# Nanobody design against a HicB-like antitoxin

A tyrosine on one of the target's strands offered both an aromatic ring to pack against and a polar hydroxyl, in a site shared with valines and glutamates. The target was a HicB-like antitoxin domain-containing protein from Treponema vincentii, possibly a single domain of it, and the binder was a 120-residue nanobody. All complexes were modelled, and the binding outcomes were predicted from them rather than measured.

Target sequence: MRKMTYLAVFEPVGNGAYSIYFPNVLGCVSYGKNFQEAQAMAQEALELHIYGLEKDGDELPVENFSDIQVEAGDIVCAITIYPDVVKKQMDNRRVRTNCTIPYHLKRKAEAQGINFSQVLETALEELCS

Starting nanobody: QVQLQESGGGLVQAGGSLRLSCAASGSLTEVVRYGWYRQAPGKQRELVAAIYRHGITGYANSVKGRFTISRDNAANTVYLQMNSLKPEDTAVYYCNVLVLAEGEPFPEYWGQGTQVTVSS

Computed backbone of the complex, before any changes:
């Protein structure tokens, strides 16, 4: 199972909260109102960021565990993600799709208790295979 | 609240240099990150350089070694020095700032963009 590990820097921002950035994952930022929340938010932010990069065909950040610079009081954590697990979760989520069909078909389908979403999903699986 | 104004774009031949500036004004709270994004015709906007709270910088691989982000905190201004420019660097360049504010973890503000055109 493919895994990726990147360093996250947790910067204290007052009242026990943390602002988070990843030195080697450009643009990935997060926030947590306490350390435990910040860890969870960092994991999710990294997961979604890498998912977005792969979905768009963008170059992935190189894993680098050295030569980072931080300020006194910062906390550095290694965050490990499993991009293939994230991809499966995102690809299987239900999303809203709006469409229209002829009235006579809608009436017949409703009278028979047909699940429109399931029919659409099955048809798309057949057509996209 | 925060207004960003880019300047310094223009036409330059390949191998040349440009220096972009972005001045922030308004109710600027604690800055989490300044960023330079670019968008070429028909492409998605991409982050090419970022500078974080304590001066730590990051770059996209396509510009690393050629572009340098810097800032002047007293002037609330961020810069992008672009050297060894290539035709593929042609894009509209946008300045972006993320701040820490009450009620919203990362309010985000954008400039209007400045065109950079690199001729071969």
């Amino acid at each position: 199972m493919r895994k990726m590990t990147y360093l996250a820097v947790f910067e204290p921002v007052g009242n026990g909260a943390y602002s988070i950035y990843f030195p080697n994952v450009l643009g990935c930022v997060s926030y947590g109102k306490n350390f435990q929340e910040a860890q969870a938010m960092a994991q999710e932010a990294l997961e979604l960021h890498i998912y977005g990069l792969e979905k768009d065909g963008d170059e992935l950040p190189v894993e680098n565990f050295s030569d980072i610079q931080v300020e006194a009081g910062d906390i550095v954590c290694a965050i490990t993600i499993y991009p293939d697990v994230v991809k499966k979760q995102m690809d299987n989520r239900r999303v809203r799709t709006n469409c229209t069909i002829p009235y006579h078909l809608k009436r017949k389908a409703e009278a028979q208790g047909i699940n429109f979403s399931q029919v659409l999903e099955t048809a798309l699986e057949e057509l996209c295979s | 609240q925060v207004q960003l104004q880019e300047s310094g774009g223009g036409l330059v031949q390949a191998g040349g240099s440009l220096r972009l500036s972005c001045a922030a004004s308004g109710s600027l709270t604690e800055v989490v990150r300044y960023g330079w994004y670019r968008q070429a015709p028909g492409k998605q906007r991409e982050l090419v350089a970022a500078i974080y709270r304590h001066g730590i910088t990051g770059y996209a691989n396509s510009v690393k070694g050629r572009f340098t982000i810097s800032r002047d905190n007293a002037a609330n201004t961020v810069y992008l020095q672009m050297n060894s420019l290539k035709p593929e660097d042609t894009a509209v360049y946008y300045c972006n700032v993320l701040v820490l504010a009450e009620g919203e973890p990362f309010p985000e503000y954008w400039g209007q963009g400045t065109q950079v055109t690199v001729s071969s």

Numbering runs sequentially along each chain, without an antibody scheme. Each variant was built on and compared with the template, the best design up to that point.

## CDR2 and CDR3 against the strands

The first variant combined I56W and F106S. In CDR2, I56 had packed on target Y21 and Q69, while F106 in CDR3 had covered target V29, S30 and Y31. The pair underperformed badly in silico. No reliable binding arrangement emerged, so the effects of added bulk at one position and a lost ring at the other could not be separated.

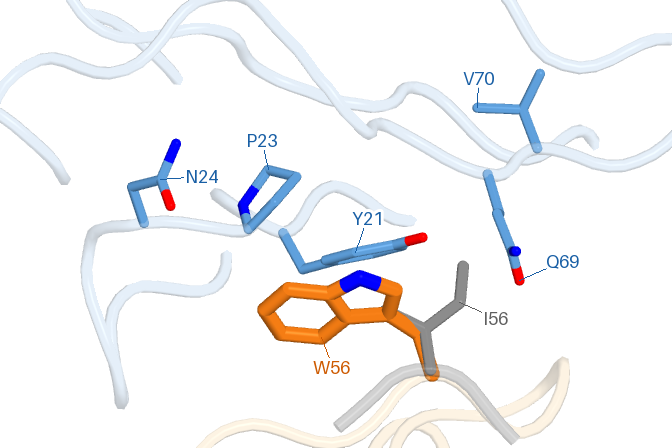
I56W near target Y21 and Q69, with the old side chain in gray, the new one in orange and target residues in blue. Dashes in these pictures mark polar contacts in a single prediction; the text goes by what most predictions agree on, which may be fewer bonds.

Y52I, P105S and F106Y came next. Y52 had rested against target Y21 and V29, P105 had no consistent partner, and F106 lay on target V29, S30 and Y31. Together they were predicted to be severely damaging. The model could not place the binder with confidence, leaving it unclear which substitution was responsible.

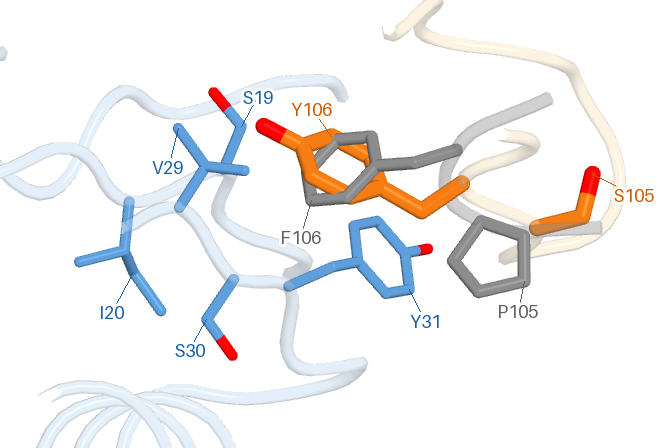
F106Y and P105S beside target V29, S30 and Y31.

H54Y and L100Y put tyrosines where H54 had touched target E71 and L100 had touched target V13 and Y31. This variant fell far below the template in silico. Its placement was uncertain, and either larger ring might have been hard to accommodate.

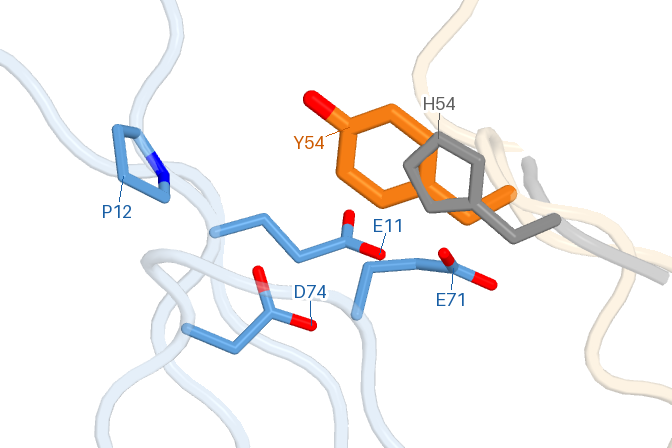
H54Y near target E11, P12 and E71.

Y52M, I56P and P105A replaced both CDR2 residues that lay on target Y21, along with a CDR3 proline that made no lasting contact. The prediction was one of heavy damage, again without a dependable pose. Losing the ring or constraining CDR2 with proline could each have disturbed the fit.

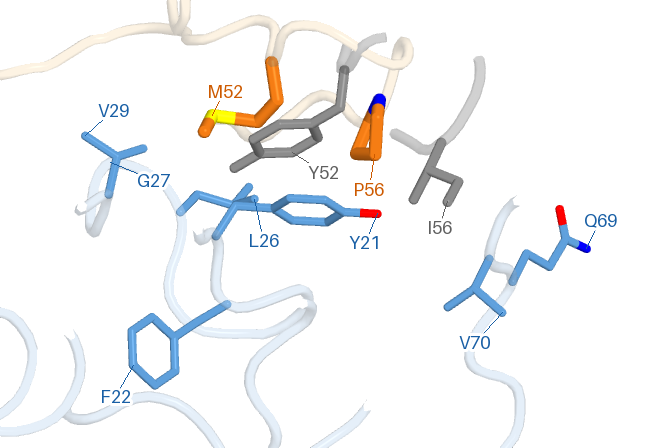
Y52M and I56P around target Y21, V29 and Q69.

F106S alone removed the ring that spanned target V29, S30 and Y31. It underperformed in silico, and the modelled complex was no longer trustworthy. Serine was probably too small and polar to cover this stretch of strand.

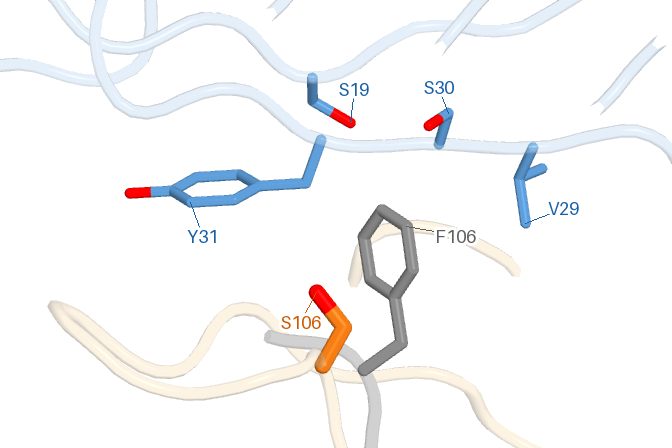
F106S opposite target V29, S30 and Y31.

I56V trimmed one carbon from the side chain touching target Y21 and Q69. It was predicted to be advantageous and became the template. Valine kept the contact with Y21 and gave up Q69. A compact side chain may have seated more easily, although the contacts alone did not explain the gain.

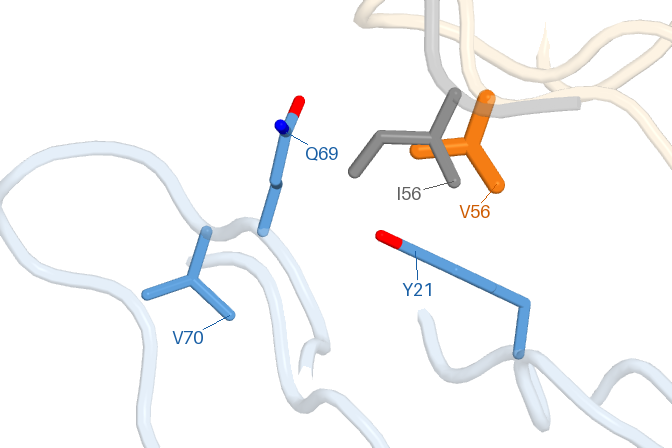
I56V next to target Y21 and Q69.

## The CDR3 tip and its surroundings

Three CDR3 substitutions were combined: E102L, P105G and F106L. E102 had only grazed target Y31, P105 had no regular contact, and F106 covered target V29, S30 and Y31. The variant outperformed the template by a wide margin in silico, and all three were carried forward. L102 packed on target V13 and G14, while L106 stayed on Y31 and G105 brushed it. Binder G103 also gained a backbone hydrogen bond to Y31. Leucine plausibly suited the nonpolar V13 better than glutamate, and glycine may have let the loop settle, but no single substitution could be credited.

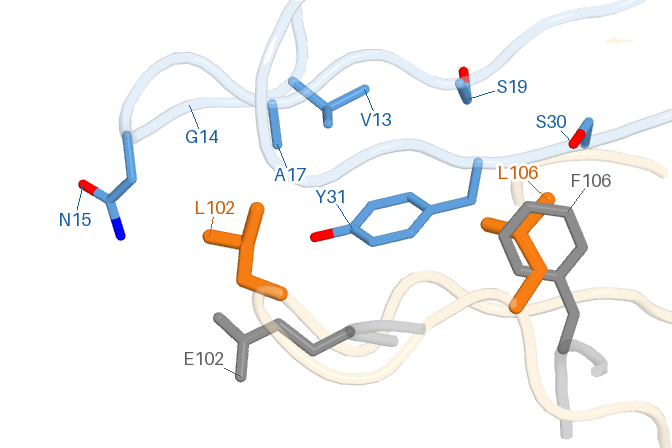
F106L and E102L alongside target V13, G14, S30 and Y31.

R33N in CDR1 was joined by G103D and G105H. R33 had been at the fringe of target G27 and V29, G103 made the backbone bond to target Y31, and G105 lightly touched that tyrosine. The set was predicted to be strongly damaging. N33 skimmed target E11 and V29, and neither D103 nor H105 held a contact. Binder R53 lost its salt bridge to target E11, and L98 and L102 left target V29 and V13, despite new CDR2 contacts nearby. The loop may have depended on glycine's flexibility, though R33N could also have contributed.

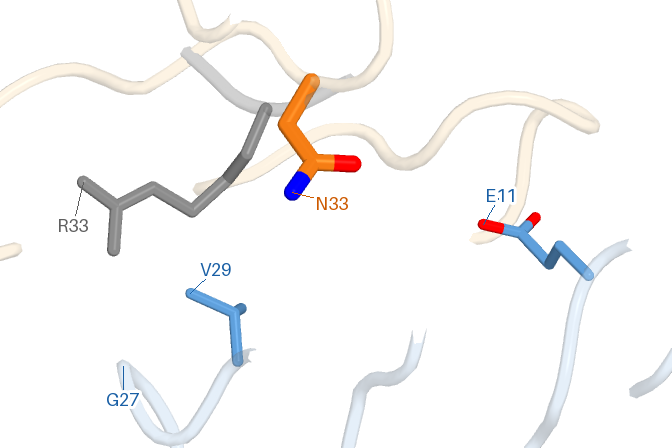
R33N near target E11, G27 and V29.

## Edges of the site

G58N and L100I altered a glycine that just reached target L26 and the leucine on target V13 and Y31. They were predicted to be tolerated, with no clear gain, and the template stayed. N58 packed on L26 and hydrogen-bonded to the backbone of target P23, while I100 retained only V13. Binder V32 and L106 picked up target S19 and V29, respectively. Extra contacts evidently did not guarantee a better prediction.

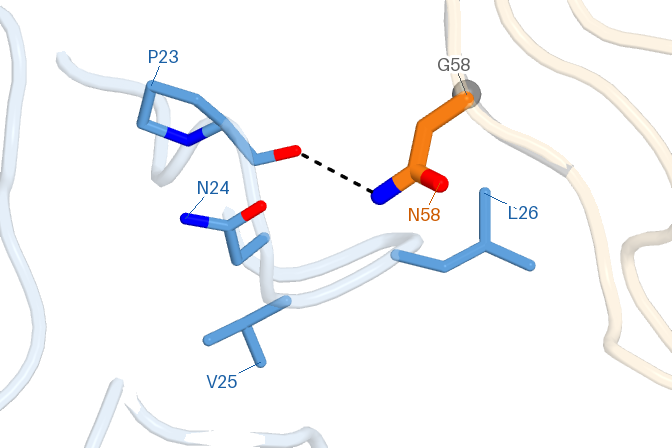
G58N beside target P23 and L26.

A101V enlarged a residue in marginal contact with target Y31. In silico, it underperformed. V101 found no steady partner, and binder L102 lost target G14, although L106 gained target V29 and S30. The branched side chain may have shifted the loop unfavorably.

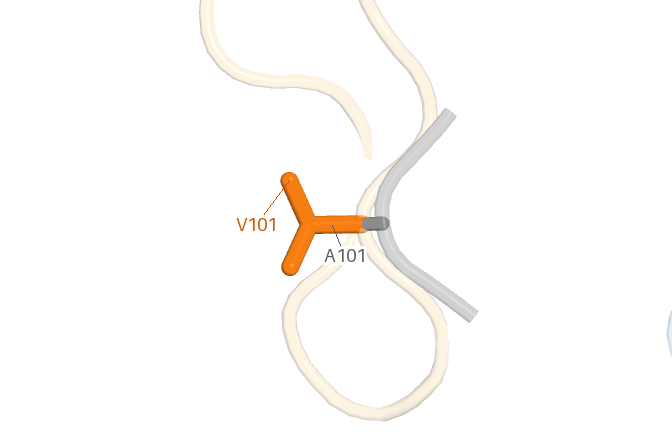
A101V, with no target residue close enough to be drawn.

L100I was then examined alone, at the position bridging target V13 and Y31. It was level with the template in silico and was not adopted. Isoleucine again held only V13, and binder V32 again reached target S19. A similarly sized aliphatic residue seemed sufficient here, and the matching outcome with G58N suggested that the asparagine had added little.

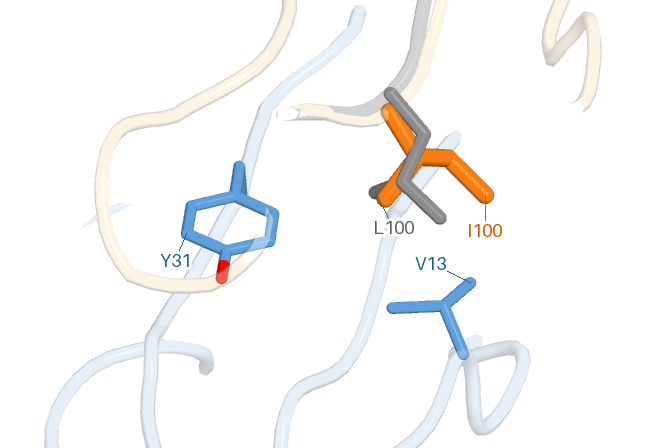
L100I with target V13 and Y31.

R33M and V99L changed the arginine bordering target G27 and V29 and a valine with no stable target contact. This pair outperformed the template in silico and replaced it. M33 remained peripheral and L99 still had no partner. Elsewhere, binder Y52 gained a hydrogen bond to the backbone of target G27, Y52 and L106 packed on target V29, and L102 lost target G14. The benefit was probably indirect, perhaps from removing a charge beside a nonpolar patch or from better support of CDR3.

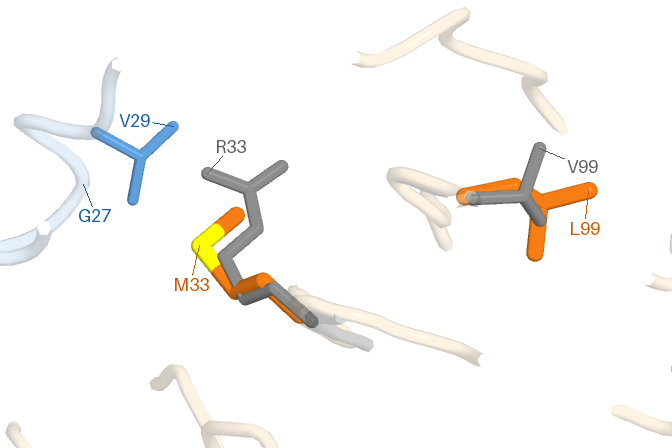
R33M and V99L, shown with target G27 and V29.

## Around target V13, V29 and Y31

L100W placed the largest aromatic side chain where leucine had contacted target V13 and Y31. Severe damage was predicted. Tryptophan packed on target V13 and A17 and left Y31, while binder L102 lost V13 and G103 lost its backbone bond. The bulky ring likely displaced the neighboring loop tip.

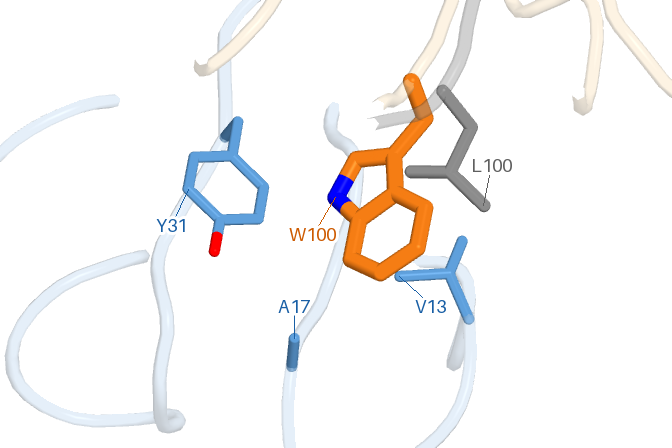
L100W among target V13, A17 and Y31.

A50L was paired with Y52Q in CDR2. A50 had grazed target L26, while Y52 packed on target Y21 and V29 and bonded to the G27 backbone. The variant underperformed greatly in silico. Q52 preserved the hydrogen bond but not the packing, and L50 took up L26 as framework L47 lost it. Binder H54 left target E71 and bonded to E11, where R53 lost packing. The missing ring, crowding by leucine, or both could account for the decline.

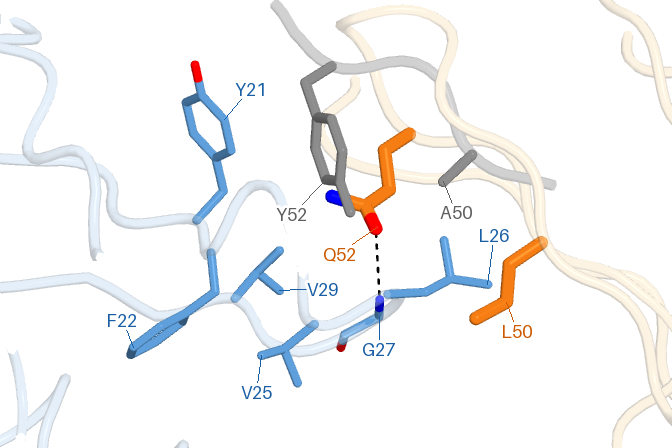
Y52Q and A50L near target Y21, L26, G27 and V29.

H54Y, L100T and G105S changed residues that had touched, respectively, target E71, target V13 and Y31, and the edge of Y31. The combination was predicted to be damaging. Y54 moved onto target E11 and V13 and bonded to the P12 backbone, T100 held only Y31, and S105 had no lasting contact. Binder R53 lost its salt bridge to E11, and N61 its hydrogen bond to target E59. Tyrosine may have competed with the arginine, but the other substitutions clouded that reading.

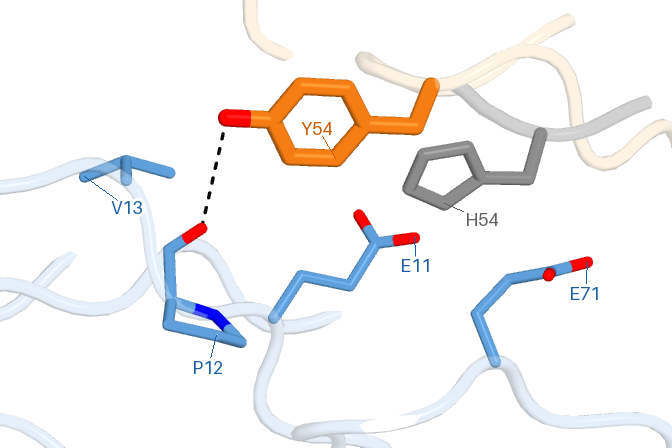
H54Y against target E11, P12, V13 and E71.

E104G and L106F replaced a glutamate that skimmed target Y31 and the leucine now lying across target V29, S30 and Y31. The template outperformed this variant in silico. G104 and F106 kept the same partners, but binder L98 lost target V29, L102 lost target V13, and G103 lost its bond to Y31. Either the larger ring or the added flexibility may have rearranged CDR3.

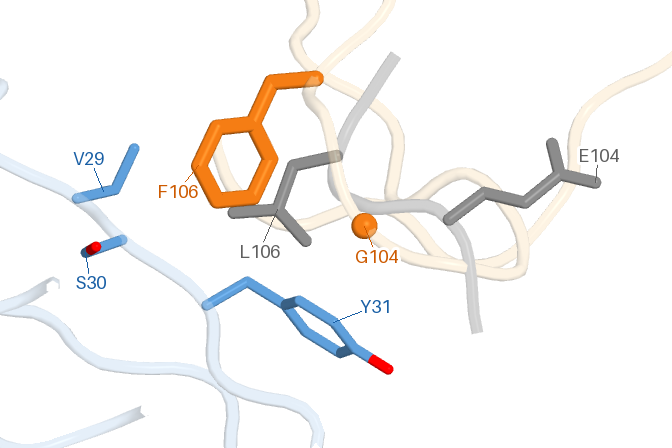
L106F and E104G beside target V29, S30 and Y31.

## What the target wants from a binder

The best design carried R33M, I56V, V99L, E102L, P105G and F106L. It far outperformed the starting nanobody in silico, with a confidently modelled interface.

Final nanobody: QVQLQESGGGLVQAGGSLRLSCAASGSLTEVVMYGWYRQAPGKQRELVAAIYRHGVTGYANSVKGRFTISRDNAANTVYLQMNSLKPEDTAVYYCNVLLLALGEGLPEYWGQGTQVTVSS

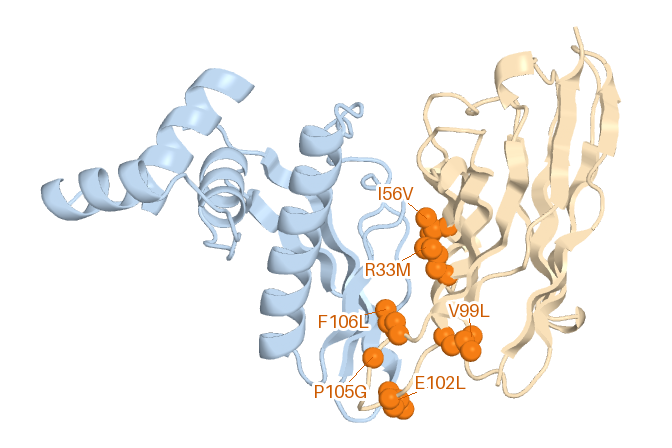
The final complex, with the target in pale blue, the binder in pale orange and side chains that differ from the start as orange spheres.

The predictions favored medium-sized aliphatic side chains in CDR3: L98 on target V29, L100 on V13 and Y31, L102 on V13, and L106 across V29, S30 and Y31. Isoleucine also served at binder position 100. The favored loop had glycine at 103 and 105, with the G103 backbone bonded to target Y31.

In CDR2, the preferred arrangement placed Y52 on target Y21 and V29 with a bond to the G27 backbone, and a compact V56 on Y21. Binder R53 formed a salt bridge with target E11, and H54 lay on target E71. From the framework, L47 packed on target L26 and N61 bonded to target E59.

The clearest substitutions to avoid, each predicted to be damaging alone, were tryptophan at binder position 100, valine at 101 and serine at 106. Replacing Y52, H54 or the two loop glycines also fared poorly, but only combinations were examined, so those cautions were less certain.